Client: The target is zinc D-Ala-D-Ala carboxypeptidase.

Target sequence: MNTAHFKEKEFACKCCGETKPNSELMAVLQLVRLHFNKPVVITSSYRCQKHNKAVGGASKSKHLEGIAADIQVKDIEPMEVYHLLDSIFPNHYGIGSYKTFTHIDVRPTKARW

Starting antibody Fv: VH: QVQLQQSGAELMKPGASVKISCKATGYTFTDFLMEWVKQRPGHGLEWIGEINLNNGKINYNEKFKGKATFTADTSSNTAYMQLSSLTSEDSAVYYCARFPLFSPDEVYYWGQGTSVTVSS VL: DIKMTQSPSSMYASLGERVTITCKASQDVGHNLSWFQQKPGKSPKTLIYRASNLADGVPSRFSGSGSGQDYSLTISSLEYEDMGIYYCLQTFSKTETFGSGTKLEIK

Co-folded model of the target and the binder:
Amino acid sequence: MNTAHFKEKEFACKCCGETKPNSELMAVLQLVRLHFNKPVVITSSYRCQKHNKAVGGASKSKHLEGIAADIQVKDIEPMEVYHLLDSIFPNHYGIGSYKTFTHIDVRPTKARW
Amino acid sequence: QVQLQQSGAELMKPGASVKISCKATGYTFTDFLMEWVKQRPGHGLEWIGEINLNNGKINYNEKFKGKATFTADTSSNTAYMQLSSLTSEDSAVYYCARFPLFSPDEVYYWGQGTSVTVSS
Amino acid sequence: DIKMTQSPSSMYASLGERVTITCKASQDVGHNLSWFQQKPGKSPKTLIYRASNLADGVPSRFSGSGSGQDYSLTISSLEYEDMGIYYCLQTFSKTETFGSGTKLEIK
Repeated sequence: MNTAHFKEKEFACKCCGETKPNSELMAVLQLVRLHFNKPVVITSSYRCQKHNKAVGGASKSKHLEGIAADIQVKDIEPMEVYHLLDSIFPNHYGIGSYKTFTHIDVRPTKARW
Repeated sequence: QVQLQQSGAELMKPGASVKISCKATGYTFTDFLMEWVKQRPGHGLEWIGEINLNNGKINYNEKFKGKATFTADTSSNTAYMQLSSLTSEDSAVYYCARFPLFSPDEVYYWGQGTSVTVSS
Repeated sequence: DIKMTQSPSSMYASLGERVTITCKASQDVGHNLSWFQQKPGKSPKTLIYRASNLADGVPSRFSGSGSGQDYSLTISSLEYEDMGIYYCLQTFSKTETFGSGTKLEIK
């Protein structure tokens, strides 16, 4: 399952290589890629239980469900990516601002941090 | 384990330049930002700026543009900060600190500090 | 730049007392707020990251809370080893800013 700019392997767990493909998440990242017209690096997406614990992830992390991605956009600040996502999806999804990356997950409810 | 070893104390004349080193051990150097912080007595902690050790991008606090210059040598896992045109206002303890690029565990780890004293 | 207003600038407290230190940001910084402890002659050490997460090796008597513009660091029962200076830091904006610090002394 691939889009124009993303391959399924980019969403795989860094420790075990397992994937939980999610077409809604991939479509959201495709929008980010098209808006900035800059490479989007997925630094973390699906995390198995072992890997999630190893990186300090929360026990109920959306990364465990395969619906989350931590992303970096070349030459774009994480806060700018956060604001784009919040403006496009003002009433749903989880969006988190971190110093070096932006978190996005496709939960049906709104969460911001 | 994780260690940031800074160069030793410096006694400097006004107008000179000084270069402070911060040598990293115990972790993957290029997975982190290196941050620089100034501490003057009575002025607390002040952020100077950062260098992304993965891609080389530098962000300076506008207040320190032209004063501080960051470089790094990935072959020796060492980051550097040079301070130019020293004045008494530059007398302080300077810290390096690392910050992760790829983890939600946003914990700073600090070097031991380098004292710079500028005498007239 | 985001201004961080830290209170109080200094305080005296008794052993076993509950201590609260506050930081107010000039704008919403979300969870991009850390707390540091600096003991005399030492470098700063991370206590709390992302407003409320306890860093590894930090005693459970420390806790962080707050969101938006208002943040607090609490020591539930003060111990002698907790003397030092405490700083908050916002990392939301490109230029990071510390609070002015709180000197904590045992009376």

Consultant: The structures and outcomes here are all computed from a model, so they are plausible but unconfirmed by measurement.

Client: Numbering each chain sequentially, what does VL E96->W do?

Consultant: It is predicted to destabilize the complex severely. VL E96, in CDR-L3, forms a salt bridge with target K99, as do VH E35 and E50. With tryptophan there, the model cannot place the antibody reliably. The lysine probably needs this acidic partner, and a bulky neutral ring may also crowd it.

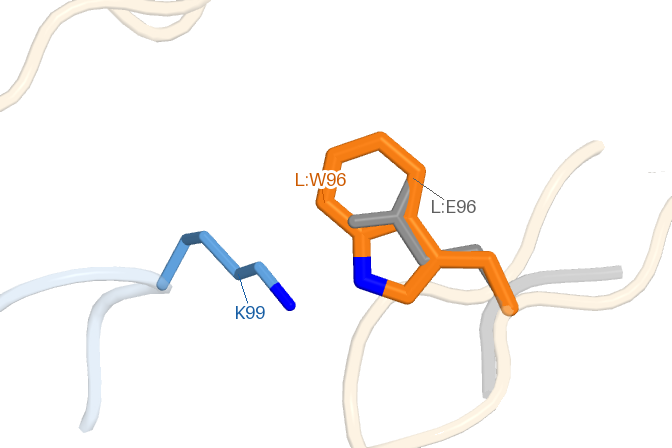
VL E96->W beside target K99, with the old side chain gray, the new one orange and the target blue. Each close-up shows one of several predicted models, with close polar atoms joined by dashes; some don't hold up in repeat predictions, and the text doesn't count them.

Client: What about VL N32->Y, in CDR-L1?

Consultant: Predicted affinity decreases. The asparagine only grazes target S97, Y98 and K99. Tyrosine packs against these and M79, and hydrogen bonds to S97 and the Y98 backbone. However, VL R50 loses its bond to the target S97 backbone, VH K57 its salt bridge with target E77, and VH F102 its packing on target Q72. The ring may fit only by displacing its neighbors.

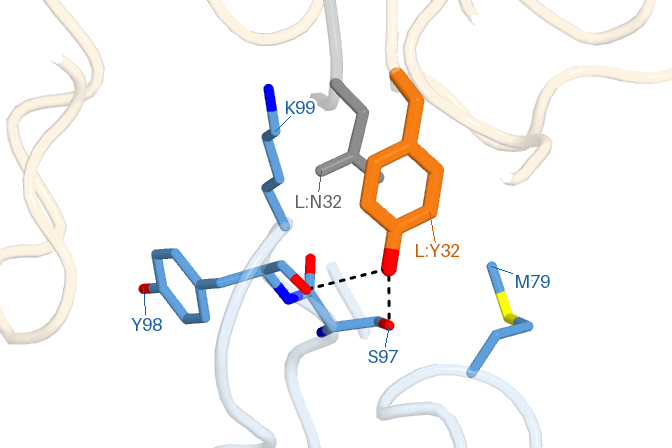
VL N32->Y with target M79, S97, Y98 and K99.

Client: And VH E35->D together with VH F99->I?

Consultant: That mutant ranks far lower. In the starting design, VH E35 pairs with target K99, while VH F99 in CDR-H3 lies against target K99 and T100. The mutant has no dependable binding pose. A shorter acid might fall short of the lysine, and isoleucine lacks the flat ring, but either could be responsible.

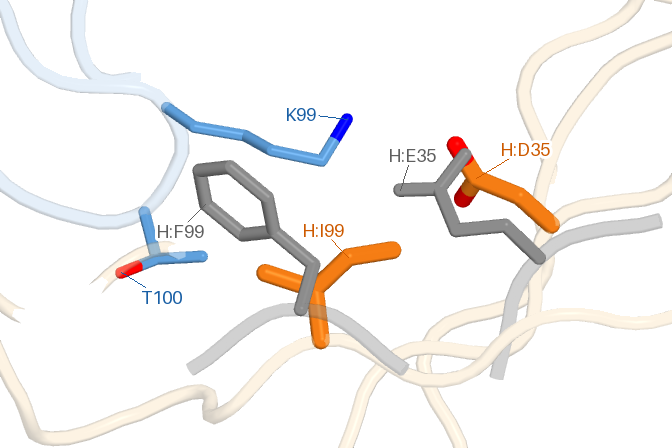
VH E35->D and F99->I near target K99 and T100.

Client: How does VH F99->N fare alone?

Consultant: The calculation strongly disfavors it. A small polar amide replaces the ring that covers target K99 and T100, and again no trustworthy pose emerges. Together with the isoleucine mutant, this suggests that the position needs a broad hydrophobic face against the lysine's carbon chain.

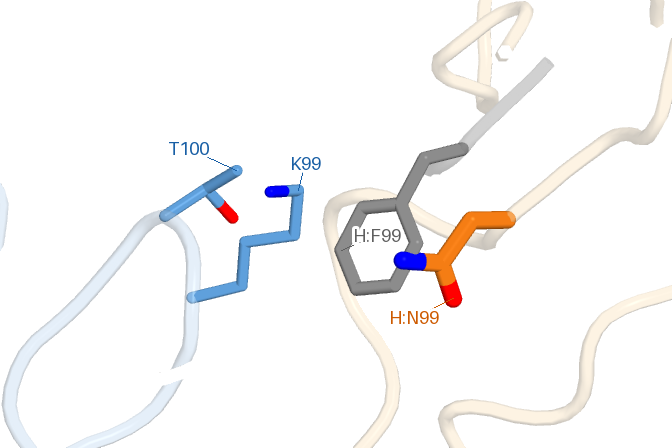
VH F99->N near target K99 and T100.

Client: Suppose we combine VH L33->S and VH E106->Y?

Consultant: Predicted affinity is essentially unchanged. Serine gives up the leucine's packing on target T100. Tyrosine keeps the glutamate's contacts with target Y98 and the K99 backbone, adding packing on K99, T100 and F101 and hydrogen bonds to T100. The pose shifts: VL N32 engages more closely, while VH L101 lets go of target T100 and VH F102 of target T43. Gains and losses appear to cancel, so the starting design remains the current lead.

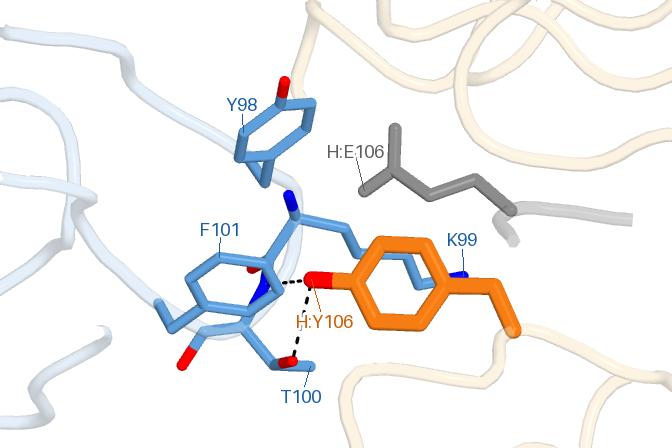
VH E106->Y with target Y98, K99, T100 and F101.

Client: What happens with VH I58->T and VH Y108->D?

Consultant: This mutant is predicted to bind much more weakly. VH I58 has no persistent target contact and VH Y108 merely brushes target K99, yet the mutant cannot be docked with confidence. Direct contacts do not explain that. The tyrosine may support CDR-H3, but its mutation is not isolated.

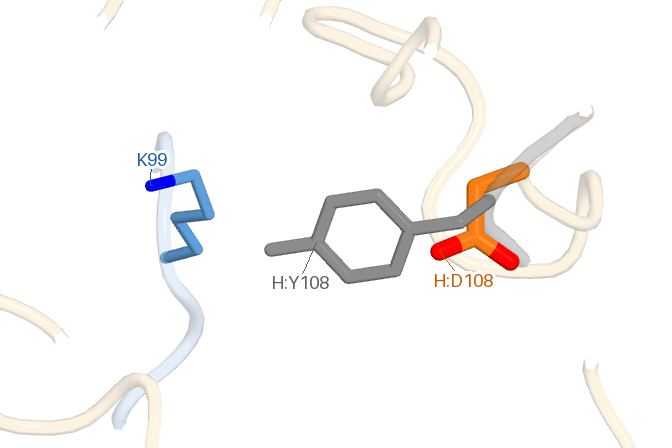
VH Y108->D near target K99, with the mutant laid onto the earlier design's pose.

Client: And VL T91->S?

Consultant: It ranks about level with the current lead and is not kept. Both side chains sit at the fringe of target K99, so the methyl group seems to matter little. VH L33 and F99 lose their packing on target T100, and VH K57 its salt bridge to target E77, without an evident cost.

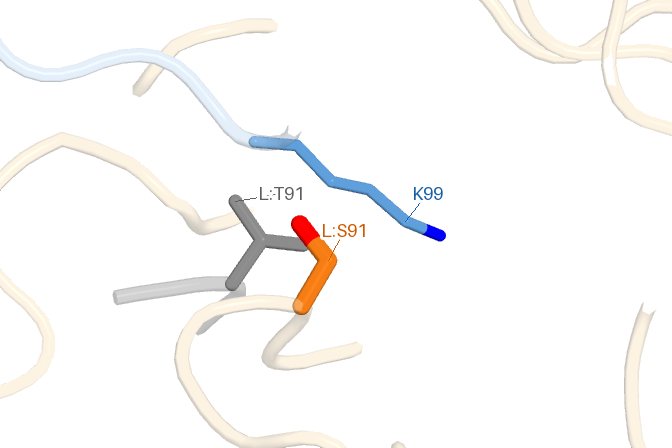
VL T91->S beside target K99.

Client: What does VL G30->L do?

Consultant: It is predicted to stabilize the complex, and this mutant becomes the current lead. Glycine in CDR-L1 makes no lasting contact, whereas leucine reaches Y82 on a target helix. VL N32 also gains a hydrogen bond to target S97, and VL T91 packs against target K99. The benefit plausibly comes from covering an aromatic surface with a hydrophobic side chain.

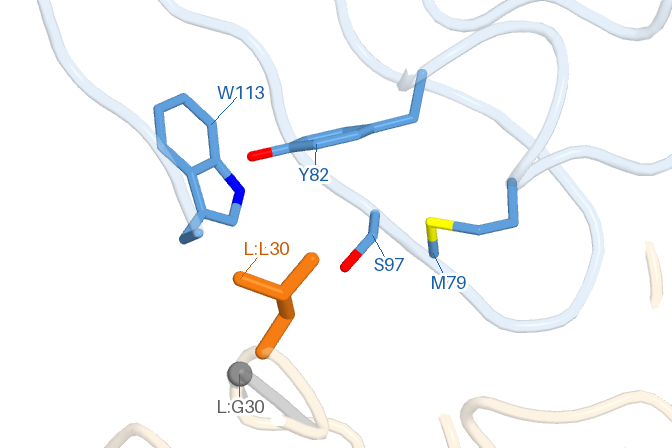
VL G30->L with target M79, Y82, S97 and W113.

Client: From there, what about VH F102->V with VL L30->F?

Consultant: Predicted affinity falls sharply. Valine retains the phenylalanine's contact with target T43 but not with Q72. On VL, the new ring touches target H83 as well as Y82. Meanwhile VH L33, F99 and L101 all lose their packing on target T100. The VH side seems to loosen, though either mutation could cause that.

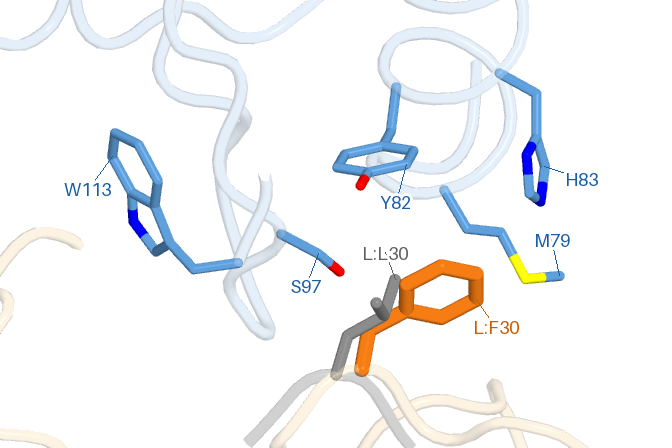
VL L30->F with target M79, Y82, H83, S97 and W113.

Client: How about VH D105->T and VL F92->Y?

Consultant: The calculation favors this pair, and both join the current lead. Tyrosine preserves the ring's packing on target M79, and its hydroxyl adds a hydrogen bond to H83 on the same helix. VH T105 drops a negative charge and skims target V55 and G56, where aspartate skimmed only V55. The hydrogen bond is an appealing explanation, but the two effects cannot be separated.

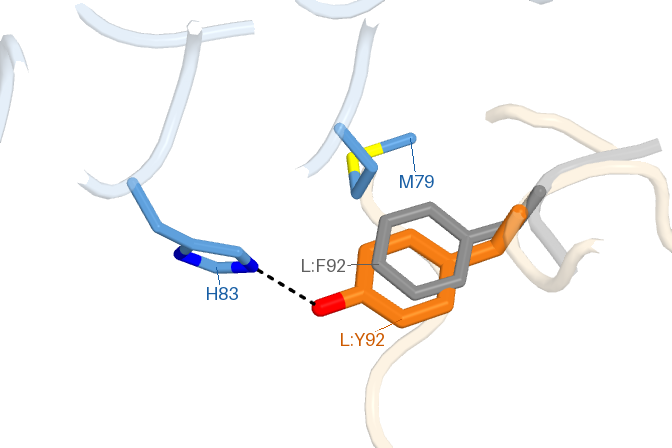
VL F92->Y with target M79 and H83.

Client: What of VL H31->F with VL E96->D?

Consultant: The mutant is predicted to bind more tightly, so it takes over as the current lead. VL H31 has by now lost its original contact with target W113, and phenylalanine restores ring packing there. Aspartate keeps the salt bridge to target K99 despite being shorter. VL N32 also switches its hydrogen bond to the target S97 backbone. Better aromatic packing with the charge preserved may explain the gain, though neither mutation earns the credit alone.

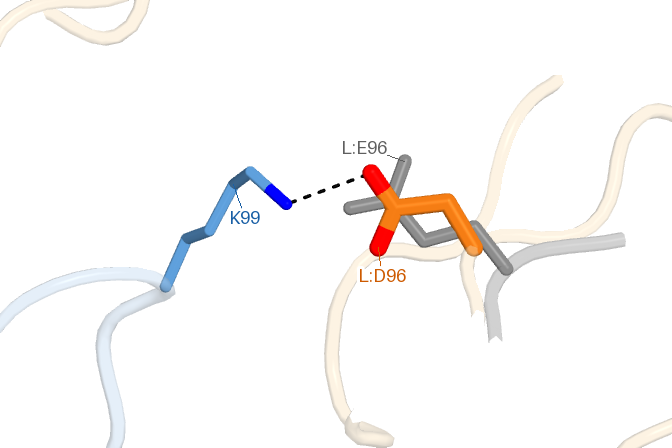
VL E96->D beside target K99.

Client: And VH T105->P with VL F31->H?

Consultant: The pair ranks much lower. Histidine only grazes target W113, where phenylalanine packs, and proline loses the threonine's light touch on target V55 and G56. VL N32 gains a bond to target S97, but VH P104 leaves target Y98, and VH L33 and E106 lose contact with target K99. Proline may distort CDR-H3, compounding the poorer ring contact.

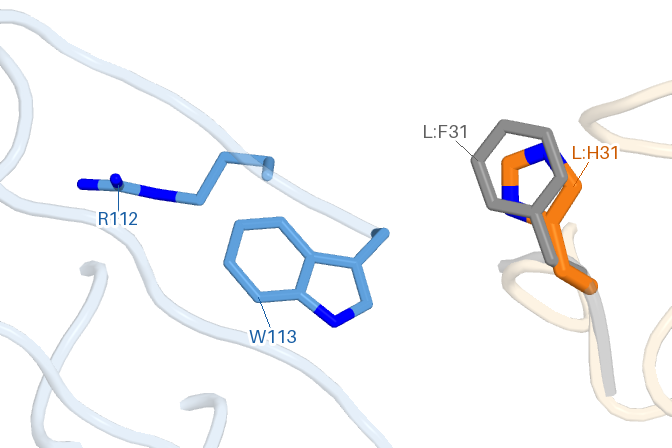
VL F31->H with target R112 and W113.

Client: What if VH L101->F and VH F102->L trade side chains?

Consultant: The exchange is predicted to weaken binding. VH F101 still rests on target T100 but lacks the leucine's backbone hydrogen bonds to Q72 and T100. VH L102 extends its packing from target T43 to Q72, T100 and F101, and takes up a backbone bond to T100. VH K57 also parts from target E77. The loop apparently rearranges, and broader packing does not compensate.

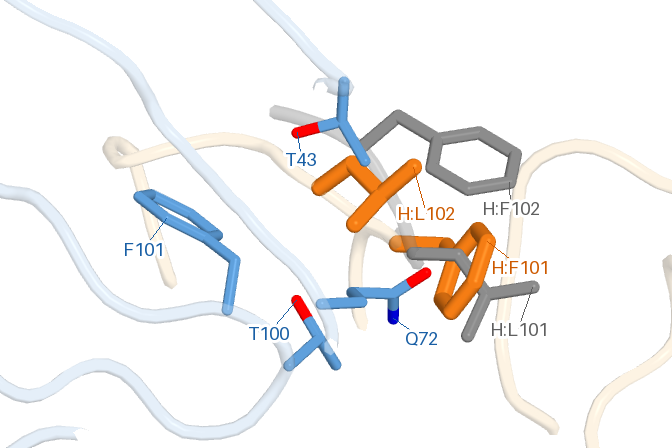
VH L101->F and F102->L with target T43, Q72, T100 and F101.

Client: How does VH S103->P do?

Consultant: It is disfavored by the calculation. Serine lightly touches target V55 and F101, while proline packs on F101. Its neighbor VH P104 moves from target Y98 to V55, and VL N32 gains a bond to target S97. Consecutive prolines may hold CDR-H3 in a less suitable shape.

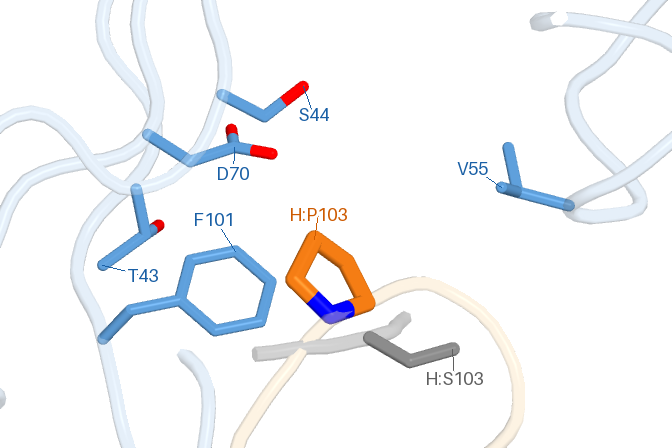
VH S103->P with target T43, S44, V55, D70 and F101.

Client: And VH S103->Y with VL N32->H?

Consultant: Predicted affinity decreases steeply. Tyrosine packs on target V55, which serine only skims. Histidine trades the asparagine's bond to the target S97 backbone for another bond to S97 and packing on M79, S97 and Y98. The added contacts do not explain the loss, although both positions have already fared poorly with other replacements.

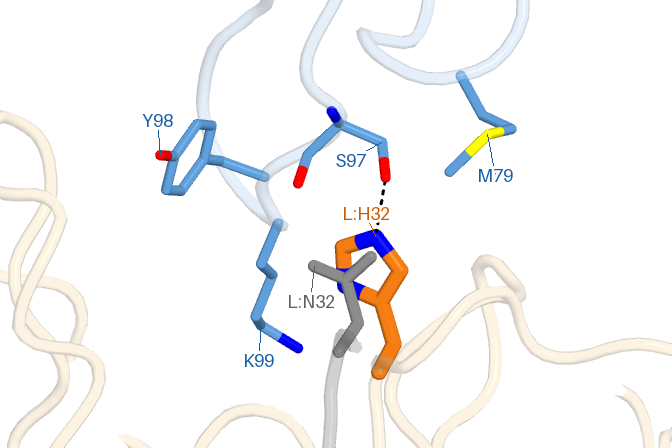
VL N32->H with target M79, S97, Y98 and K99.

Client: What about VH P100->R and VL R50->M?

Consultant: Together they are predicted to destabilize the complex greatly. VH P100 has a backbone hydrogen bond to target T100, whereas arginine finds no stable contact. VH F102 also replaces L101 in bonding to target T100. In CDR-L2, methionine still packs on target Y98 but cannot donate the arginine's bond to the S97 backbone. Lost hydrogen bonds and a reshaped CDR-H3 could both contribute.

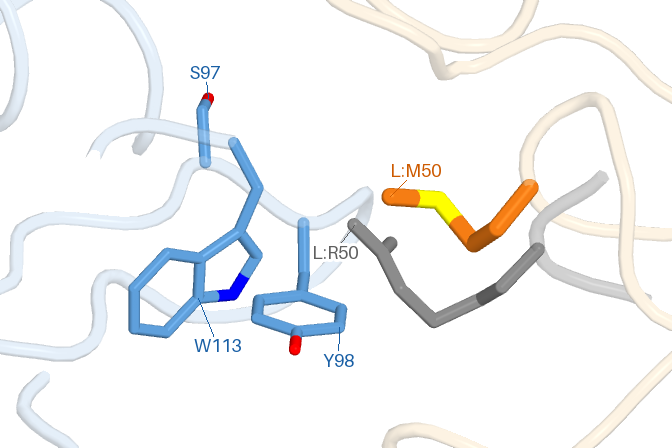
VL R50->M with target S97, Y98 and W113.

Client: And VH N59->G with VL N32->R?

Consultant: This mutant ranks lower. Glycine removes a faint contact with target E77. Arginine gives up the asparagine's bond to the target S97 backbone, instead bonding to S97 and the Y98 backbone and packing along S97, Y98 and K99. As with tyrosine and histidine, more contact brings no benefit, hinting that this spot suits a compact residue, though the glycine may share the blame.

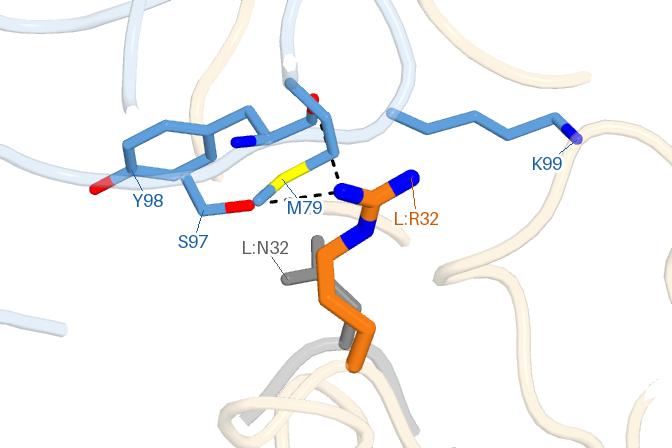
VL N32->R with target M79, S97, Y98 and K99.

Client: Which design is best overall?

Consultant: The current lead, carrying VH D105->T and VL G30->L, H31->F, F92->Y and E96->D. It is predicted to bind much more tightly than the starting design, with a confidently modelled interface.

Final sequence: VH: QVQLQQSGAELMKPGASVKISCKATGYTFTDFLMEWVKQRPGHGLEWIGEINLNNGKINYNEKFKGKATFTADTSSNTAYMQLSSLTSEDSAVYYCARFPLFSPTEVYYWGQGTSVTVSS VL: DIKMTQSPSSMYASLGERVTITCKASQDVLFNLSWFQQKPGKSPKTLIYRASNLADGVPSRFSGSGSGQDYSLTISSLEYEDMGIYYCLQTYSKTDTFGSGTKLEIK

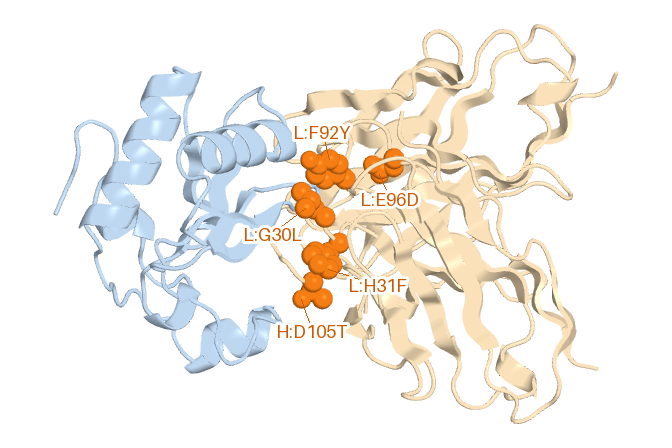
The final complex, with the target pale blue, the antibody pale orange and side chains that differ from the start as orange spheres.

Client: So what does this target want from a binder?

Consultant: The predictions favor surrounding target K99 with acids at VH 35, VH 50 and VL 96, and covering it with the ring of VH F99. They also favor keeping VH P100 through P104, whose backbone bonds to target Q72 and T100 and whose side chains meet T43, Y98 and T100. Compact VL N32 and the hydrogen bond donor VL R50 suit the target S97 backbone.

The predicted gains center on the target's hydrophobic and aromatic surface: leucine at VL 30 against Y82, phenylalanine at VL 31 against W113, and tyrosine at VL 92 against M79 and H83. Only the leucine's benefit is seen in isolation, and threonine at VH 105 likewise comes as part of a pair.

The calculation argues against a bulky neutral residue at VL 96, losing the ring at VH 99, enlarging VL 32 or adding prolines to CDR-H3. Extra contacts seem to help only when the existing hold on target S97 through T100 survives.